Mutating a minibinder against the toxin RelE

The target is the bacterial addiction module toxin RelE: MRVFVNKQFRRFSNENAISDDSLCKAVHEISIGLIHANLGGGIYKQRIARKGQGKSGGFRTIIFFKAHKTAFFILGFAKNAQDNLERNEVAGLKDLAGRMLSYDEKIIAIAVKDGALEEISCEQDVS

The starting design is an 80-residue minibinder: MTEFVRRVARDFLRSGERSADAYRLVFLLFPGDEFDIEEEREGLREVLEERRDVLSEEEIEEILEEFLRVARRKRARRAQ

Predicted starting complex, target first:
């Protein structure tokens, strides 16, 4: 299972002190069926606990996930910063998820080389 | 605009995803909070110009106008 963050999400995670271990945990939760919200089309909304704000003050993340293949962290939100994606934004995300979850290794490598995506290691590099 | 973002935009246009939806997907996800609106618009123009076989100049400008509207709204939300 390969896990990636995009440039926007990496900035968000750094600014909010969200560790790669927390991201790996969120992907694992999806893989075992502990799902906060399933938006359809391989898109999941998962919560990550926020340091110092209690559990209810956590972050929401949008993840494109395909079992046994890939997960992409796409967007992150502080709870009150944005309540929901607009309906048009959700439709756009579904189109994009279908394409990204189907991309082969060659396209993913381009994204990594360009810095649009960064691969994180959930089994080896987080320790 | 990065090469990956250009590729995503090309894939949308090639598959028949027209106009505003393609640029919304490209714009929502990859430039992040610190995007330069004019640089992203010019990058999108370059991609759209590759498809002049199916896009008129007027359609390209319409897509770019919608892109600007979304980009400015995204910038304004982040400022609040």
């Amino acid at each position: 299972m390969r896990v990636f963050v995009n440039k926007q999400f990496r900035r968000f995670s750094n600014e909010n002190a969200i560790s790669d271990d927390s991201l790996c945990k969120a992907v694992h939760e999806i893989s075992i069926g502990l799902i906060h919200a399933n938006l359809g089309g391989g898109i999941y909304k998962q919560r990550i606990a926020r340091k110092g704000q209690g559990k209810s003050g956590g972050f929401r993340t949008i993840i494109f996930f395909k079992a046994h293949k890939t997960a992409f962290f796409i967007l992150g939100f502080a709870k009150n910063a944005q309540d929901n994606l607009e309906r048009n934004e959700v439709a756009g995300l579904k189109d994009l998820a279908g394409r990204m979850l189907s991309y082969d290794e060659k396209i993913i490598a381009i994204a990594v080389k360009d810095g649009a995506l960064e691969e994180i290691s959930c089994e080896q590099d987080v320790s | 605009m990065t090469e990956f973002v250009r590729r995503v935009a090309r894939d949308f246009l090639r598959s028949g995803e027209r106009s505003a939806d393609a640029y919304r997907l490209v714009f929502l996800l990859f430039p992040g909070d610190e995007f330069d609106i004019e640089e992203e618009r010019e990058g999108l123009r370059e991609v759209l110009e590759e498809r002049r076989d199916v896009l008129s100049e007027e359609e390209i400008e319409e897509i770019l106008e919608e892109f600007l509207r979304v980009a400015r709204r995204k910038r304004a939300r982040r400022a609040q």

All structures and effects on binding described here come from a prediction model, not from experiments.

The first mutant, F4L, comes out far behind the starting design, its parent, in the prediction. F4, in the binder's first helix, nestles among the target's Y103, I107, A111 and A116, and its backbone hydrogen bonds to D114. With leucine, the model cannot place the binder reliably, which suggests that this hydrophobic pocket needs a broad, flat ring.

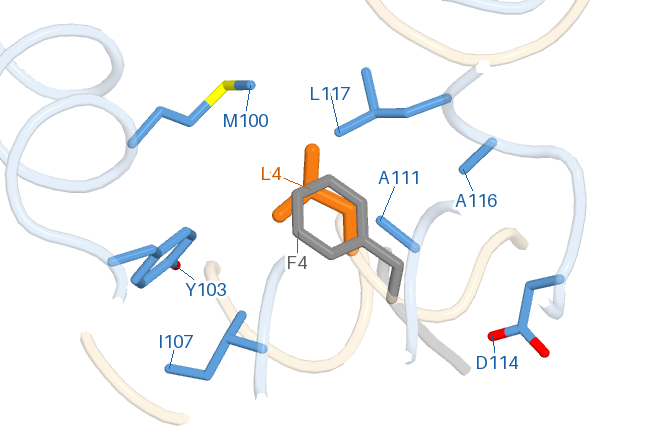
F4L overlaid on the parent's pose near target Y103, I107 and A116, with the old side chain gray, the new one orange and target residues blue. Here and below, any dashes link polar atoms that lie close in one sampled model; the text follows the consensus of the predictions, so the two can differ.

F4Y is a large predicted loss, again with no dependable binding mode. Tyrosine keeps the ring and adds only a hydroxyl, so the pocket probably lacks room or a hydrogen bond partner for it.

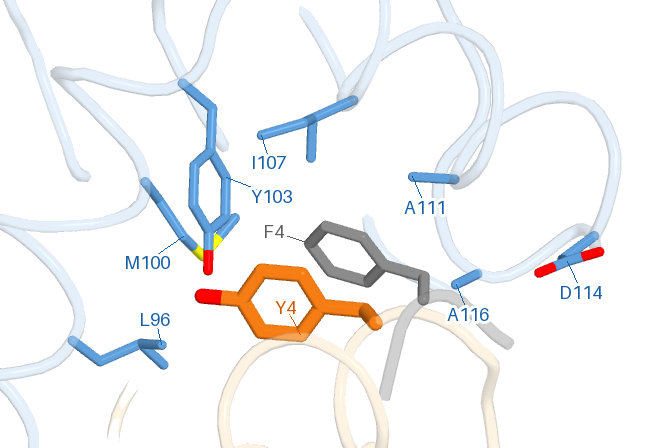
F4Y on the parent's pose, with target M100, Y103 and A116.

T2S with A22E underperforms in silico, and its placement is uncertain. The binder's T2 rests against the target's D114, while A22, in the second helix, has no steady contact. Either the lost methyl group or the added charge could be responsible.

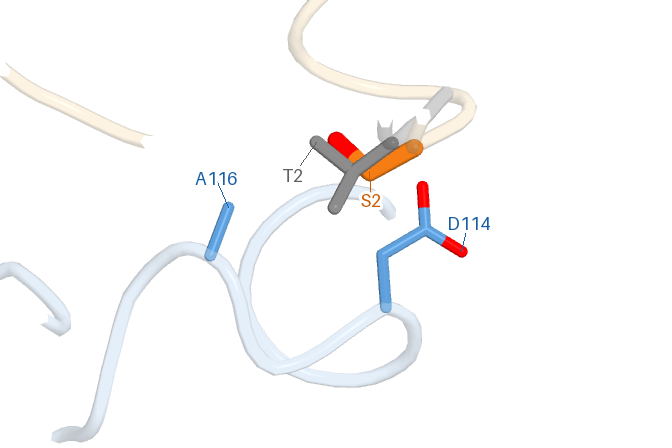
T2S beside target D114 and A116.

Combining F4R, V8Y and D11I gives a large predicted loss and no convincing complex. In the parent, V8 leans on the target's Y103, and D11 hydrogen bonds to Y103 and, through a backbone interaction, to R99. Isoleucine lacks the polar side chain, and arginine brings charge to a greasy pocket, but their costs cannot be separated.

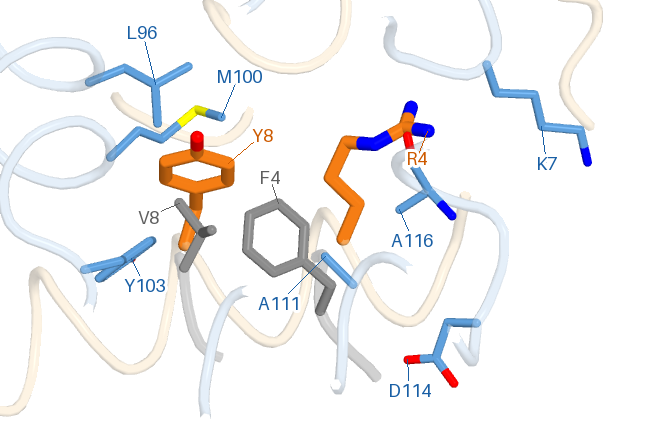
F4R and V8Y on the parent's pose, among target L96, Y103 and A116.

F4L paired with G32A falls far behind in the prediction, without a settled pose. The binder's G32 sits in a loop with no steady target contact. Since F4L alone does similar damage, this says little about the alanine.

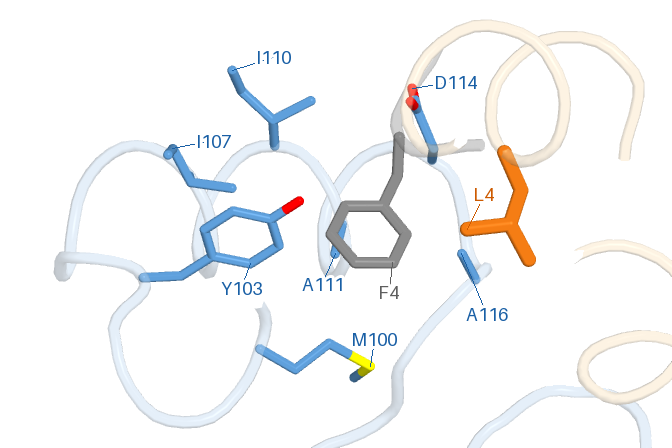
F4L on the parent's pose, near target Y103, I107 and A111.

The mutant D11W, R24H, D33Y underperforms badly in silico and cannot be docked with confidence. The binder's R24 only grazes target E89, and D33 only grazes Q8 and R11. Replacing D11, the best connected, with a bulky ring is a plausible cause, though all three mutations also remove charges.

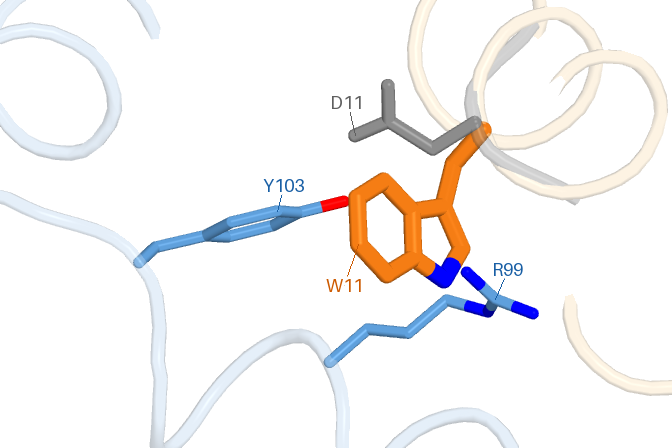
D11W on the parent's pose, beside target R99 and Y103.

L29A is a predicted loss. In the binder's second helix, L29 reaches I74 and L75 on a target strand. Alanine keeps the backbone hydrogen bond to target N6 but loses the hydrophobic contacts, so the reach of the side chain appears to matter.

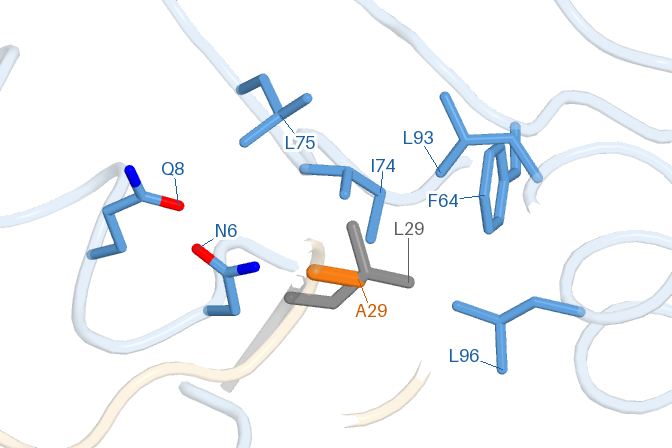
L29A facing target N6, I74 and L75.

Together, R7I, F12M and E66R come out ahead in the prediction. Binder position 7 trades contact with target I107 for I110, a natural partner for isoleucine. M12 keeps the old contact with target R99 but loses L96, and position 66 stays clear of the interface. The binder's D11 gains packing and a salt bridge with R99, although E3 now lies near the like-charged target D114. No single mutation can take the credit, and all three enter the new parent.

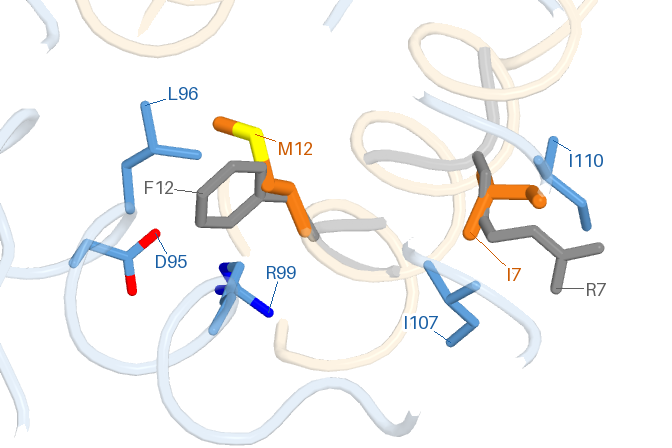
F12M and R7I with target L96, R99, I107 and I110.

F30Y comes out level with that parent in the prediction and is not kept. F30, in the second helix, lies against the target's N6, L96, M100 and A116, whereas tyrosine merely brushes Q8. The contacts do not explain why this costs so little.

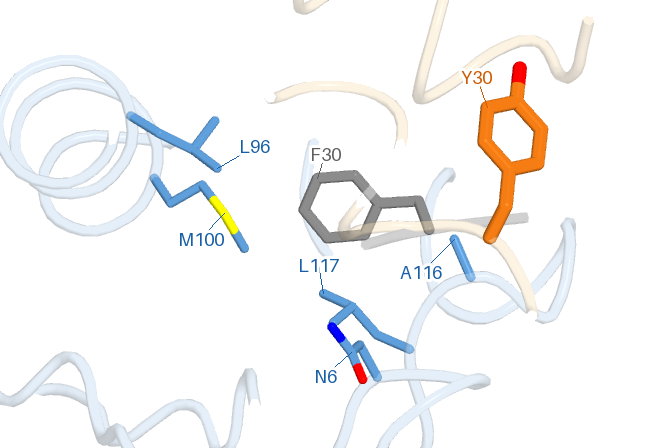
F30Y near target N6, L96, M100 and A116.

For V8F with D11Y, the result is a large predicted loss and an unresolved pose. Both rings replace small residues touching the target's Y103, so crowding is possible. Tyrosine also cannot reproduce D11's salt bridge with target R99.

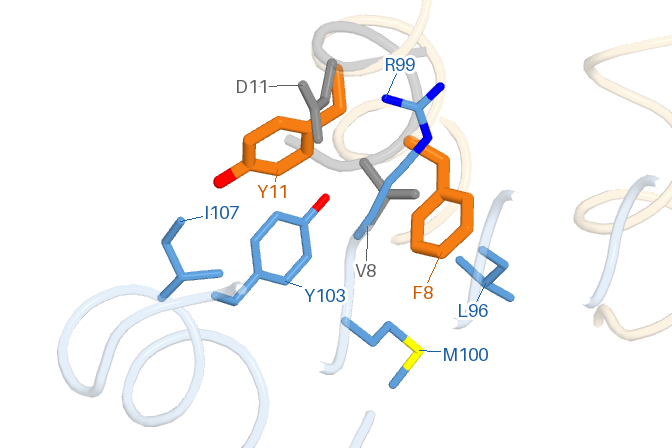
D11Y and V8F on the parent's pose, by target L96, R99 and Y103.

F4E plus L29Y lands far behind in the prediction, with no trustworthy placement. Glutamate puts a charge into F4's hydrophobic pocket, and tyrosine may be too large for the spot beside target I74 and L75. Either could be enough.

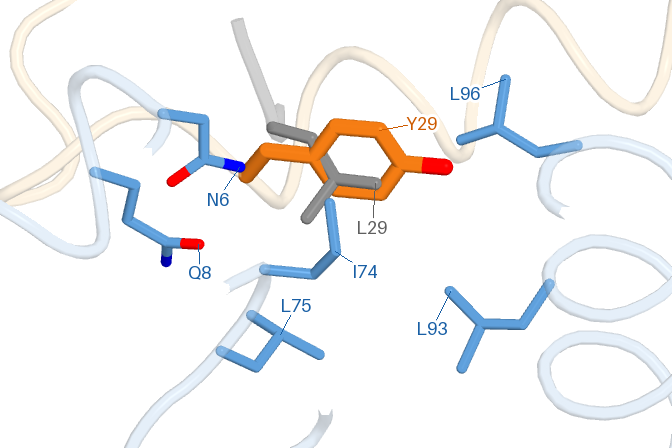
L29Y on the parent's pose, near target N6, I74 and L75.

I7W with L28Y underperforms in silico, and the binder shifts. W7 leaves target I110 for Y103, I107, A111 and A116, the pocket F4 holds in the parent, while F4 picks up N6, M100 and L117. Y28 meets target N88 and E89, where leucine only skimmed Q8. Meanwhile, binder T2 and E3 lose their hold on D114 and I110. The new contacts apparently do not make up for the disturbed arrangement.

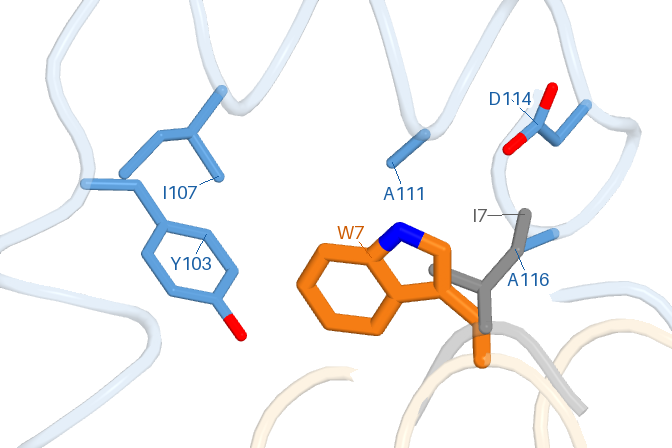
I7W with the old binder overlaid on the new pose, among target Y103, I107, A111 and A116.

A large predicted loss follows from F4Q with L25Y, and the model finds no firm pose. Polar glutamine seems a poor substitute in F4's pocket. L25, in the second helix, lies against target G92 and L93, where tyrosine may not fit, though its effect is not isolated.

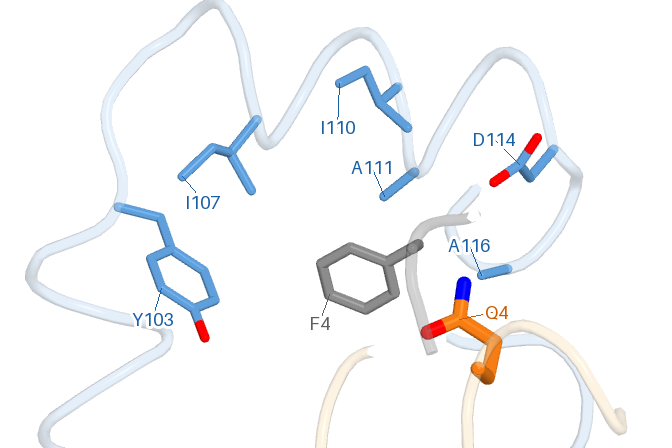
F4Q on the parent's pose, among target Y103, I107 and A116.

E3L makes no real difference in the prediction and is dropped. Leucine keeps the contact with target I110 and the backbone hydrogen bond to D114, and removes the nearby like charge. Elsewhere, binder D21 loses its packing against target N88. The acid at position 3 seems to be neither essential nor a serious liability.

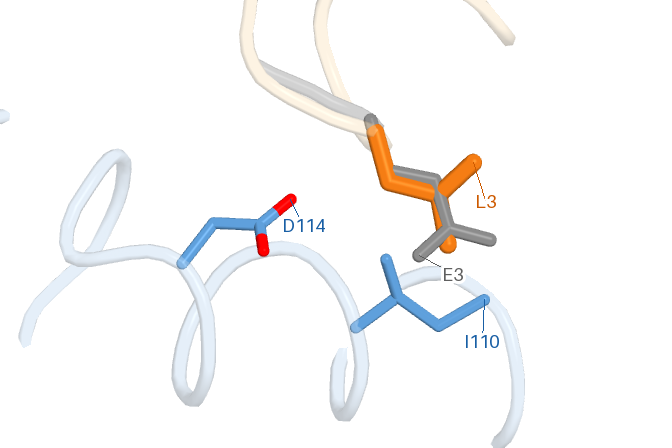
E3L beside target I110 and D114.

D21T outperforms the parent in silico and is carried forward. In the second helix, D21 both touches and hydrogen bonds to the target's N88, while threonine keeps only the packing. The contacts do not explain the gain, but a neutral residue may sit more comfortably near the target's acidic E89.

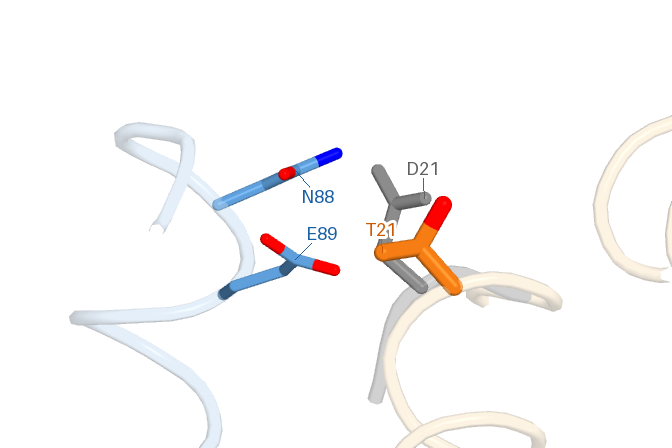
D21T next to target N88 and E89.

E3R, I7E and F30N together bring a large predicted loss, leaving the pose in doubt. Binder positions 3 and 7 both touch target I110, and F30 covers a largely hydrophobic patch including L96 and M100. Making positions 7 and 30 polar probably suits these surfaces poorly, though the blame cannot be divided.

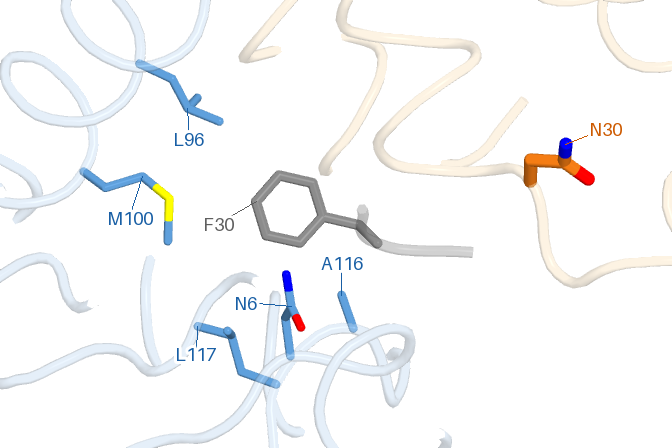
F30N on the parent's pose, near target N6, L96, M100 and A116.

D11Y with P31Q comes out far behind in the prediction, with no reliable complex. The binder's P31 makes only glancing contact with target K7, whereas D11 ties together R99 and Y103. Every mutant lacking D11 has fared badly, which points to the aspartate, although it has never been changed alone.

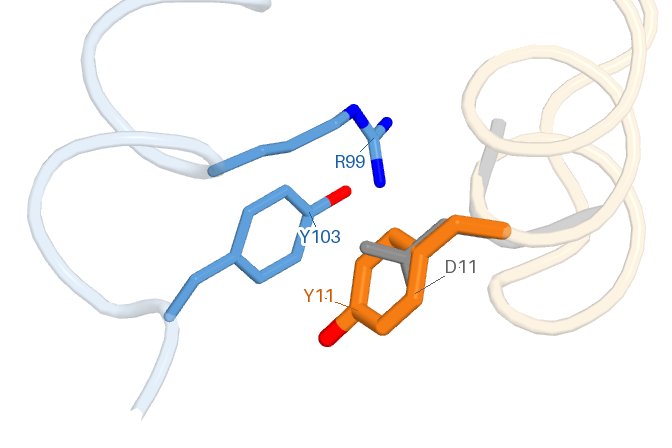
D11Y on the parent's pose, with target R99 and Y103.

V8I with P31F delivers a large predicted gain and becomes the parent. I8 keeps valine's contact with target Y103 and extends to L96, while F31, like proline, hardly touches K7. Binder F4 also gains target I110, and L28 settles against Q8. The extra carbon at position 8 plausibly fills a gap, but replacing proline may also adjust the end of the second helix, so the credit stays with the pair.

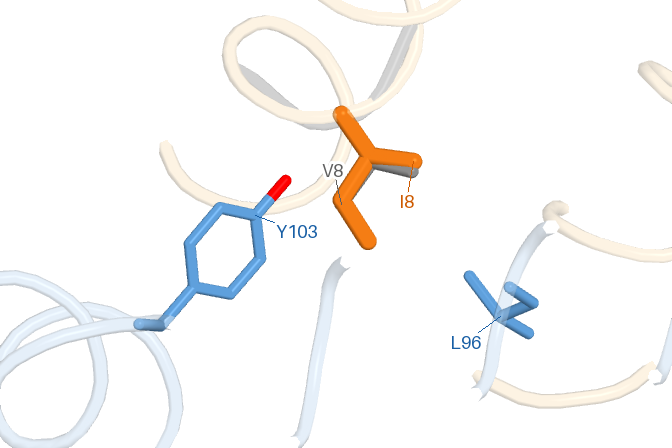
V8I with target L96 and Y103.

That mutant is the best design overall. It carries R7I, V8I, F12M, D21T, P31F and E66R, comes out far ahead of the start in the prediction, and has a confidently modelled interface.

Its sequence is: MTEFVRIIARDMLRSGERSATAYRLVFLLFFGDEFDIEEEREGLREVLEERRDVLSEEEIEEILERFLRVARRKRARRAQ

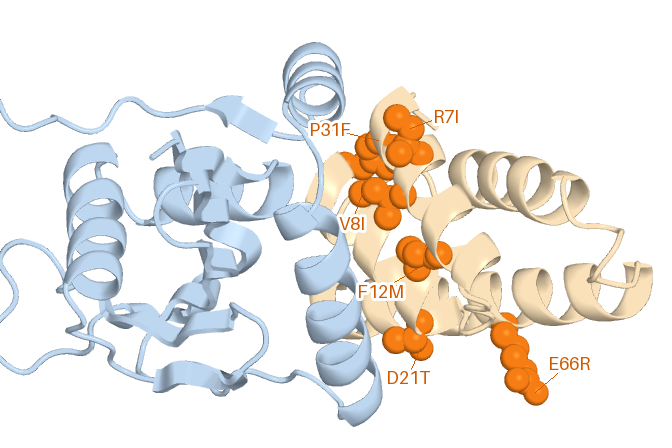
The final complex, with the target pale blue, the binder pale orange and side chains that differ from the start as orange spheres.

The predictions favor a binder that covers RelE's hydrophobic surface with closely fitted side chains. The clearest preference is for phenylalanine at binder position 4, among target Y103, I107, I110, A111 and A116, where even leucine and tyrosine do poorly. Leucine at 29 reaches target I74 and L75 better than alanine does. The best design also has isoleucine at 8 bridging target L96 and Y103, leucine at 25 against G92 and L93, and phenylalanine at 30 beside L96 and M100, though tyrosine is tolerated at 30.

Among polar positions, the predictions favor keeping aspartate at binder position 11, by target R99 and Y103, and choosing threonine over aspartate at 21, where the final model shows a hydrogen bond to N88. That model also has salt bridges from binder R24, K74 and R77 to the target's E86 and E89 patch, and from D33 to target R11, none tested in isolation.

The predictions argue against replacing F4 or shortening L29. More tentatively, because the evidence comes from combined mutations, they discourage aromatic rings at binder positions 7, 8 and 11, and charged or strongly polar residues facing the target's hydrophobic patches.